User: The target is a DHHA1 domain-containing protein from a Bacteroidales bacterium.

Target sequence: MGMALNERMTVLSELRTAYISLTKKDLTDFNHVKGDTEGFVNLPLSIKGINFSVLFIEKDNFVKLSFRSRGRFPVNEFASKYFAGGGHRNASGGESYDTLENTIKYFLKVLEENADRLKNVF

Starting minibinder: MLTKEQIKEVYNVVYWNDDAGISELKEILIDLVYDLGWEDDLDEIISDEYIKSAAEVAEELRANQ

Predicted complex (target, then binder):
Amino acid sequence: MGMALNERMTVLSELRTAYISLTKKDLTDFNHVKGDTEGFVNLPLSIKGINFSVLFIEKDNFVKLSFRSRGRFPVNEFASKYFAGGGHRNASGGESYDTLENTIKYFLKVLEENADRLKNVF
Amino acid sequence: MLTKEQIKEVYNVVYWNDDAGISELKEILIDLVYDLGWEDDLDEIISDEYIKSAAEVAEELRANQ
Repeated sequence: MGMALNERMTVLSELRTAYISLTKKDLTDFNHVKGDTEGFVNLPLSIKGINFSVLFIEKDNFVKLSFRSRGRFPVNEFASKYFAGGGHRNASGGESYDTLENTIKYFLKVLEENADRLKNVF
Repeated sequence: MLTKEQIKEVYNVVYWNDDAGISELKEILIDLVYDLGWEDDLDEIISDEYIKSAAEVAEELRANQ
């Protein structure tokens, strides 16, 4: 493991949310094989006060997203509504057919639209 | 007998969690069993040994999160 994940993590404490973003270059430098990112999406949940975690993985033609939550924030509904995804209420995924940069910008916009639920659902 | 909608839900949960390790996937699926109310059906099908083992696995997975 040669990658410093804390350099790829963004914490939004006011929204009880953190995310990790990995570029194609990060994956190449990491010498990525299937399963190398296993568990990465759960790391931000170890931070006190963080209840929602997102992992963005840049692919050739799209961005793969993974979502995890602690408590009652239903990440499957979030993934389905905004990211063409699905899953289970605390563990889900999605995809975005846009650049990593635009995907994150869109995520931050819709995250703010859910601010009340993120601050109050435990 | 599983309905088509129950089968789709299981498929959907597995499909969108392809980055989960085996231990995490077991926890997700056990939570799904309880959310769907299948624990009574599961108890009917699974022997005492399986029922005990499944419950112990779920507790261990949640504790190791």

All structures and effects on binding discussed here are computed, not measured.

How does the first candidate, Trp16Asn in the binder, fare?

Reply: It ranks worse than the starting design. Trp16, in the binder's first helix, lies against the target's Ala84, Gly85, Gly86, Gly93, Gly94 and Glu95, with a main-chain hydrogen bond to Gly93. With asparagine, no reliable complex is predicted. Glycines leave backbone exposed for a broad ring to cover, which a small amide probably cannot do.

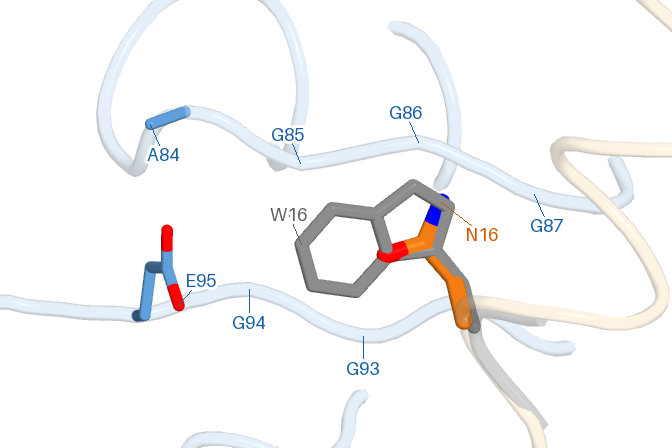
Trp16Asn is shown with the old side chain gray, the new one orange, and target residues Ala84 to Gly87 and Gly93 to Glu95 blue. In every panel, a dashed line is a polar contact in that particular model; the description keeps to bonds found in a majority of the models.

User: What about Asp18Gln/Gly21Arg/Ile28Val/Asp35His?

Reply: This set is computed to be unfavorable. In the parent sequence, meaning the best design so far, Asp18 and Asp35 form salt bridges with target Lys64 and Arg89 respectively. The Gly21 backbone bonds to target Glu38, and Ile28 rests on target His88 and Ala91. The candidate's placement is uncertain, perhaps because it loses acids facing basic residues, though no substitution is isolated.

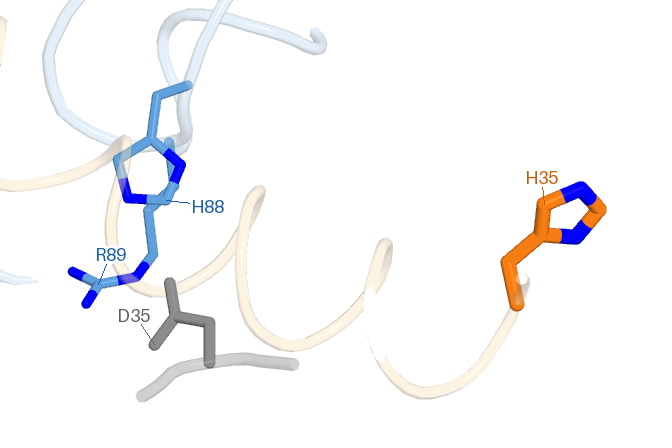
Asp35His is overlaid on the parent pose beside target His88 and Arg89.

User: And Trp16Phe/Asp18Glu/Ile28Leu/Leu32Ile?

Reply: The candidate ranks worse, with no dependable binding mode. Each substitution keeps its chemical class, but together they shrink the ring over the target's glycines, lengthen the acid facing target Lys64, and reshape the second-helix residues touching target His88. Shape may therefore matter as well as chemistry.

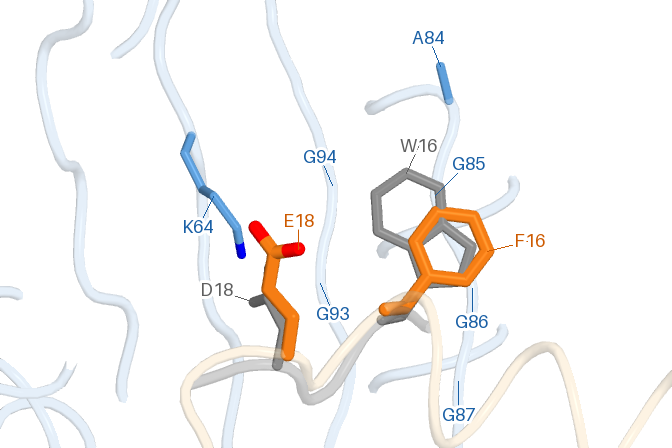
Trp16Phe/Asp18Glu appears with target Lys64, Ala84 to Gly87, Gly93 and Gly94.

User: What does Asp18Glu/Glu24Lys/Asp31Glu/Asp35Glu do?

Reply: It is computed to be unfavorable. Glu24, in the binder's second helix, normally hydrogen-bonds to target Asn42 and pairs with target Arg68, which lysine could repel. The other substitutions lengthen acids that meet the target's Lys64, His88 and Arg89. Charge reversal is a plausible cause, but the predicted complex is too uncertain to tell.

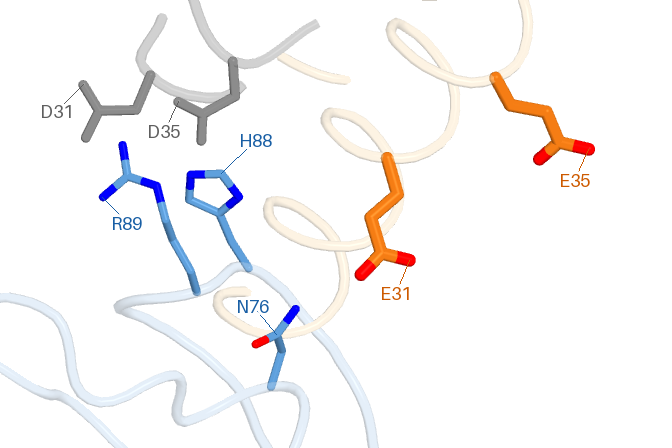
Asp31Glu/Asp35Glu is superimposed on the parent pose near target Asn76, His88 and Arg89.

User: How about Glu24Tyr alone?

Reply: Glu24Tyr ranks worse, and the binder no longer has a well-defined position. Tyrosine can form hydrogen bonds, but it is bulky and neutral, so it probably cannot replace the carboxylate between target Asn42 and Arg68.

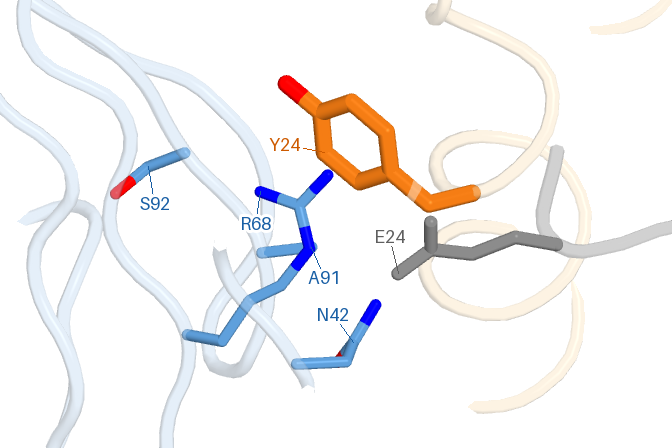
Glu24Tyr is laid onto the parent pose with target Asn42, Arg68, Ala91 and Ser92.

User: What happens with Trp16Arg/Gly21His/Leu32Asn?

Reply: The combination is computed to be unfavorable. It trades the ring on the target's glycines for a flexible cation, adds bulk where the binder's loop meets target Glu38, and makes the leucine against target His88 polar. Any of these might explain why no convincing complex emerges.

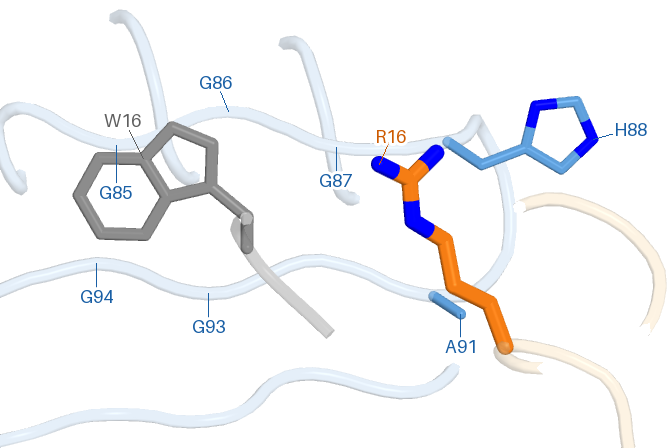
Trp16Arg is overlaid on the parent pose near target Gly85 to His88, Ala91, Gly93 and Gly94.

User: Where does Asn17Gln/Gly21Asp/Leu32Ile stand?

Reply: It ranks worse than the parent sequence. Asn17, in the binder's loop, hydrogen-bonds to target Arg68 and the backbone of target Ala91. Glutamine may overreach these partners, while Asp21 would put an acid near target Glu38 and Ile32 would alter the fit against target His88. These are inferences, since the candidate cannot be placed reliably.

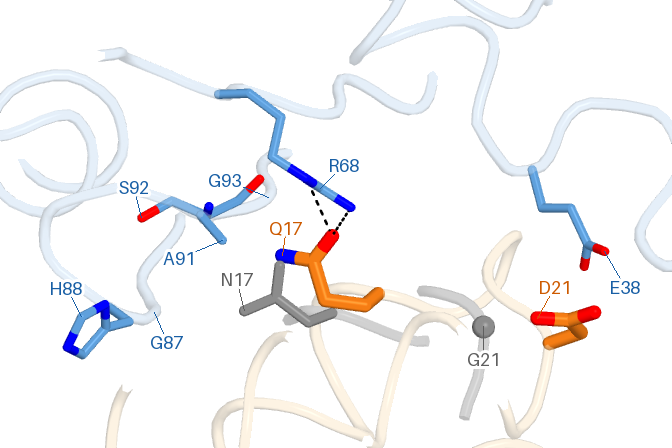
Asn17Gln/Gly21Asp is shown among target residues including Glu38, Arg68 and Ala91.

User: And Asn12Ile/Val13Gln/Asn17Leu/Asp31Gln?

Reply: This candidate is computed to be unfavorable, and its docking is unresolved. In the parent sequence, Asn12 bonds to the backbone of target Gly87, Val13 touches target Gly87 and His88, and Asp31 also meets that histidine. Nonpolar side chains at binder positions 12 and 17 cannot supply the asparagines' hydrogen bonds, which may contribute.

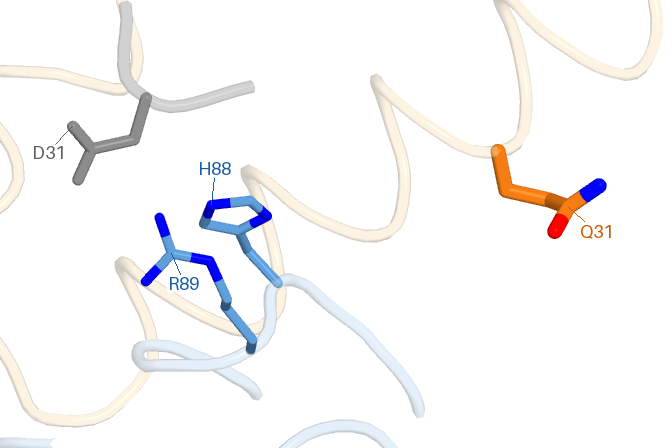
Asp31Gln is placed on the parent pose next to target His88 and Arg89.

User: What comes of Asn17Tyr/Asp31Phe/Leu32Thr/Asp35Pro?

Reply: It ranks worse. Tyrosine may crowd the space Asn17 occupies by target Arg68 and Ala91, while the other substitutions remodel the helix face against target His88. Proline also removes the acid paired with target Arg89 and could distort the helix. No trustworthy arrangement is predicted, and these effects cannot be separated.

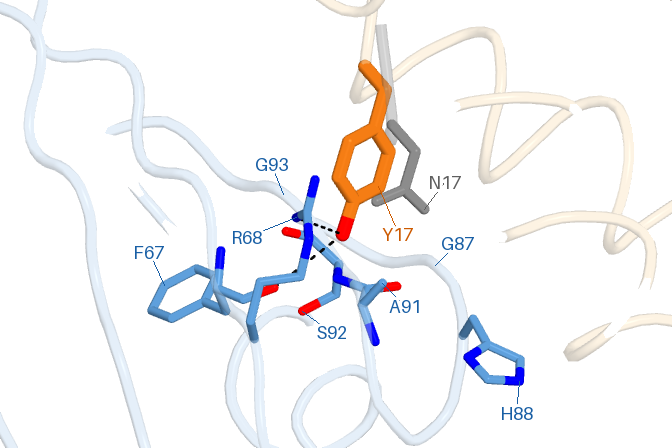
Asn17Tyr appears with target residues including Phe67, Arg68, Ala91 and Ser92.

User: How does Trp16Leu compare?

Reply: Leucine here is computed to be unfavorable, leaving the binding mode in doubt. It is nonpolar but lacks tryptophan's wide, flat face. Together with Trp16Asn, this suggests that the target's glycine-rich patch needs broad coverage, and that hydrophobicity alone is insufficient.

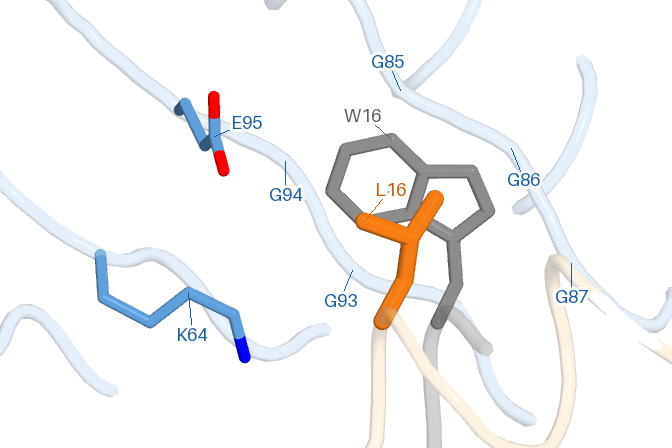
Trp16Leu is drawn with target Lys64, Gly85 to Gly87 and Gly93 to Glu95.

User: What about Glu24Gln?

Reply: It ranks worse, without a clear position on the target. Glutamine keeps roughly the size of glutamate and could still hydrogen-bond to target Asn42, but it cannot form a salt bridge with target Arg68. Loss of negative charge would fit the tyrosine and lysine candidates too.

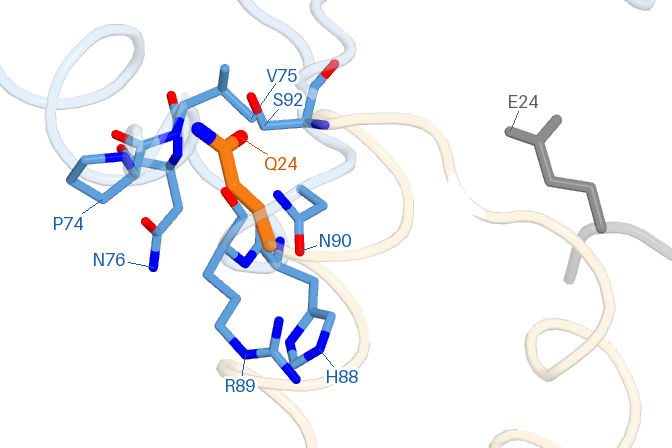
Glu24Gln is overlaid on the parent pose, with target residues including Asn76, His88, Arg89 and Ser92.

User: What does Lys52His do?

Reply: Lys52His ranks far better and becomes the parent sequence. Position 52 lies in the binder's fourth helix, where neither residue keeps contact with the target. Elsewhere, binder Asn17 gains a hydrogen bond to the backbone of target Ser92, and binder Val13 loses its contact with target His88. An indirect effect on the binder's fold is possible, but these small shifts do not explain so large a gain.

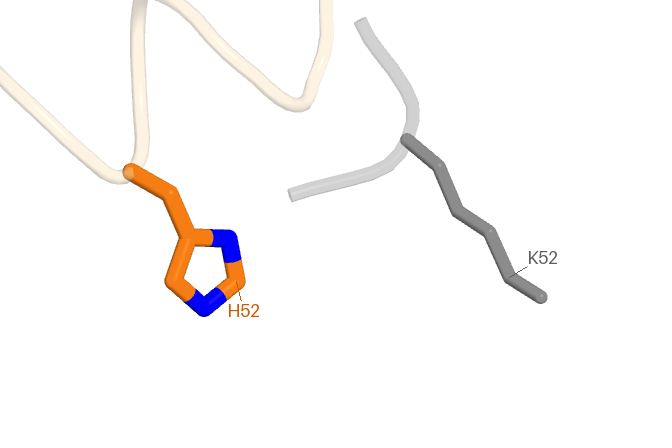
Lys52His is shown with the old binder laid onto the new pose and no target residue close enough to draw.

User: And Ile22Leu/Leu25Met/Leu36Asn on that parent sequence?

Reply: The set is computed to be favorable and is carried forward with His52. All three positions are in the second helix, and none consistently touches the target before or after. Binder Ile28 loses its packing against target His88. The contacts offer no clear reason for the improvement.

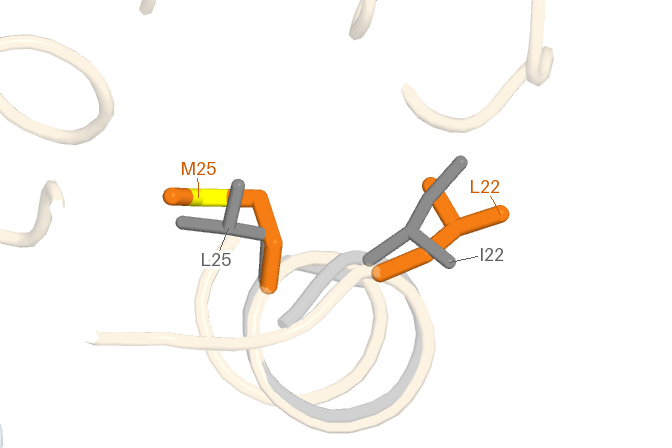
Ile22Leu/Leu25Met is shown with no target residue near enough to include.

User: How does Tyr15Ile/Asp18Phe/Asp19Glu/Leu32Val fare?

Reply: It ranks far worse, so the parent sequence stays. In the binder's loop, Phe18 lies against target Lys64 and Leu65 in place of the salt bridge. Asp19 bonds to target Ser66 and pairs with target Arg68, whereas Glu19 only grazes the target's Thr37 to Gly39 and Ser66. Binder Arg62 also comes near the like-charged target Lys64.

Ile15 loses tyrosine's faint contact with target Glu95, while Val32 still meets target His88 and binder Ile28 returns to it. Disrupted charge pairing seems the likeliest cause, although no single substitution can be blamed.

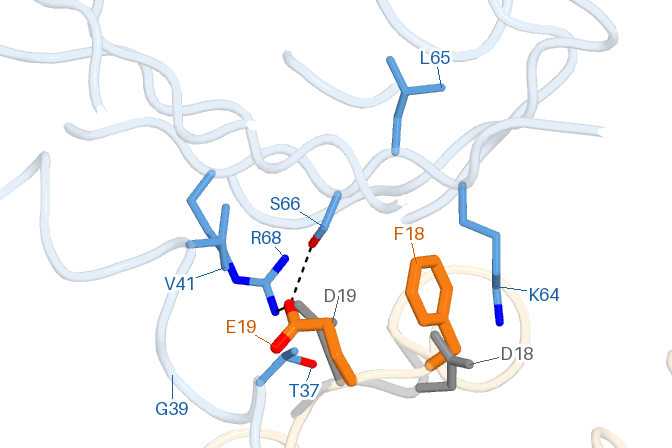
Asp18Phe/Asp19Glu appears with target residues including Lys64, Leu65, Ser66 and Arg68.

User: What about Tyr15Phe/Asp19Asn/Ala20Val/Leu32Val?

Reply: This is computed to be strongly unfavorable and is not kept. Asn19 retains the hydrogen bond to target Ser66 but loses the salt bridge with target Arg68, and binder Asn17 lets go of target Ser92. Val20 brushes target Glu38 as well as the Arg68 that alanine skims, and Phe15 loses the light touch on target Glu95. Binder Val32 and Ile28 rest against target His88.

Like the previous candidate, this points to the charge pair at position 19. However, they also share Leu32Val and the loss of Tyr15, so that reading is tentative.

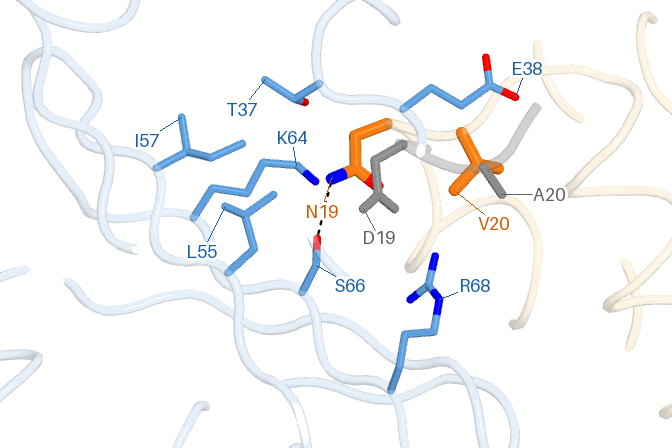
Asp19Asn/Ala20Val is drawn with target residues including Glu38, Lys64, Ser66 and Arg68.

User: And Tyr11Ile/Asn12His/Val57Thr/Leu61Ile?

Reply: The candidate ranks better and becomes the parent sequence. His12, in the first helix, preserves asparagine's hydrogen bond to the backbone of target Gly87 and adds packing against target Gly86 and Gly87. Binder positions 11, 57 and 61 make no lasting target contact in either form. Another flat ring on the glycines is a plausible benefit, but the accompanying substitutions may contribute.

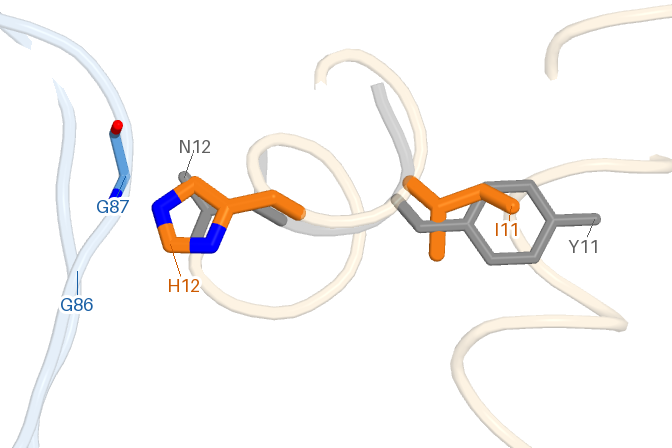
Tyr11Ile/Asn12His is shown with target Gly86 and Gly87.

User: Which design is best overall?

Reply: That latest candidate, which ranks far better than the start and has a confidently predicted interface. It carries Tyr11Ile/Asn12His/Ile22Leu/Leu25Met/Leu36Asn/Lys52His/Val57Thr/Leu61Ile.

Final sequence: MLTKEQIKEVIHVVYWNDDAGLSEMKEILIDLVYDNGWEDDLDEIISDEYIHSAAETAEEIRANQ

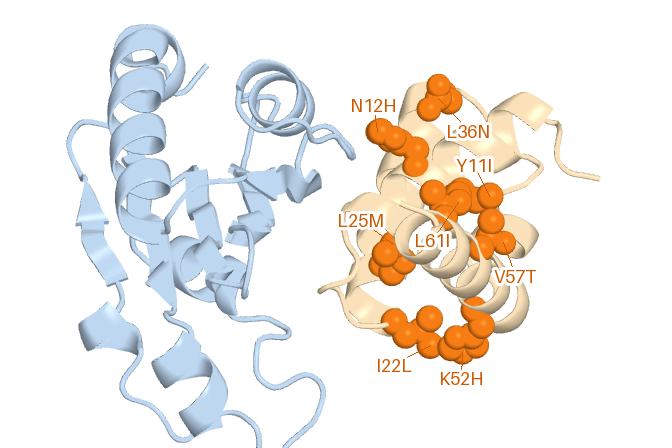
The whole final complex has the target in pale blue, the binder in pale orange, and side chains that differ from the start as orange spheres.

User: What does this target want from a binder?

Reply: The predictions favor flat rings over its glycine-rich surface: tryptophan at binder position 16 and, less certainly, histidine at 12. They also favor acids facing its basic residues, with binder Asp18 at Lys64, Asp19 and Glu24 at Arg68, and Asp35 at Arg89. The best binder keeps a compact Asn17 for hydrogen bonds, Gly21 beside target Glu38, and nonpolar Ile28 and Leu32 against target Ala91 and His88. Among these interface preferences, only Trp16 and Glu24 are supported by single substitutions. Positions outside the interface also matter, notably His52.

The predictions argue against replacing Trp16 with a smaller, nonaromatic residue or removing the charge of Glu24. More tentatively, they discourage neutralizing or lengthening the other interface acids and adding bulk to the binder's loop.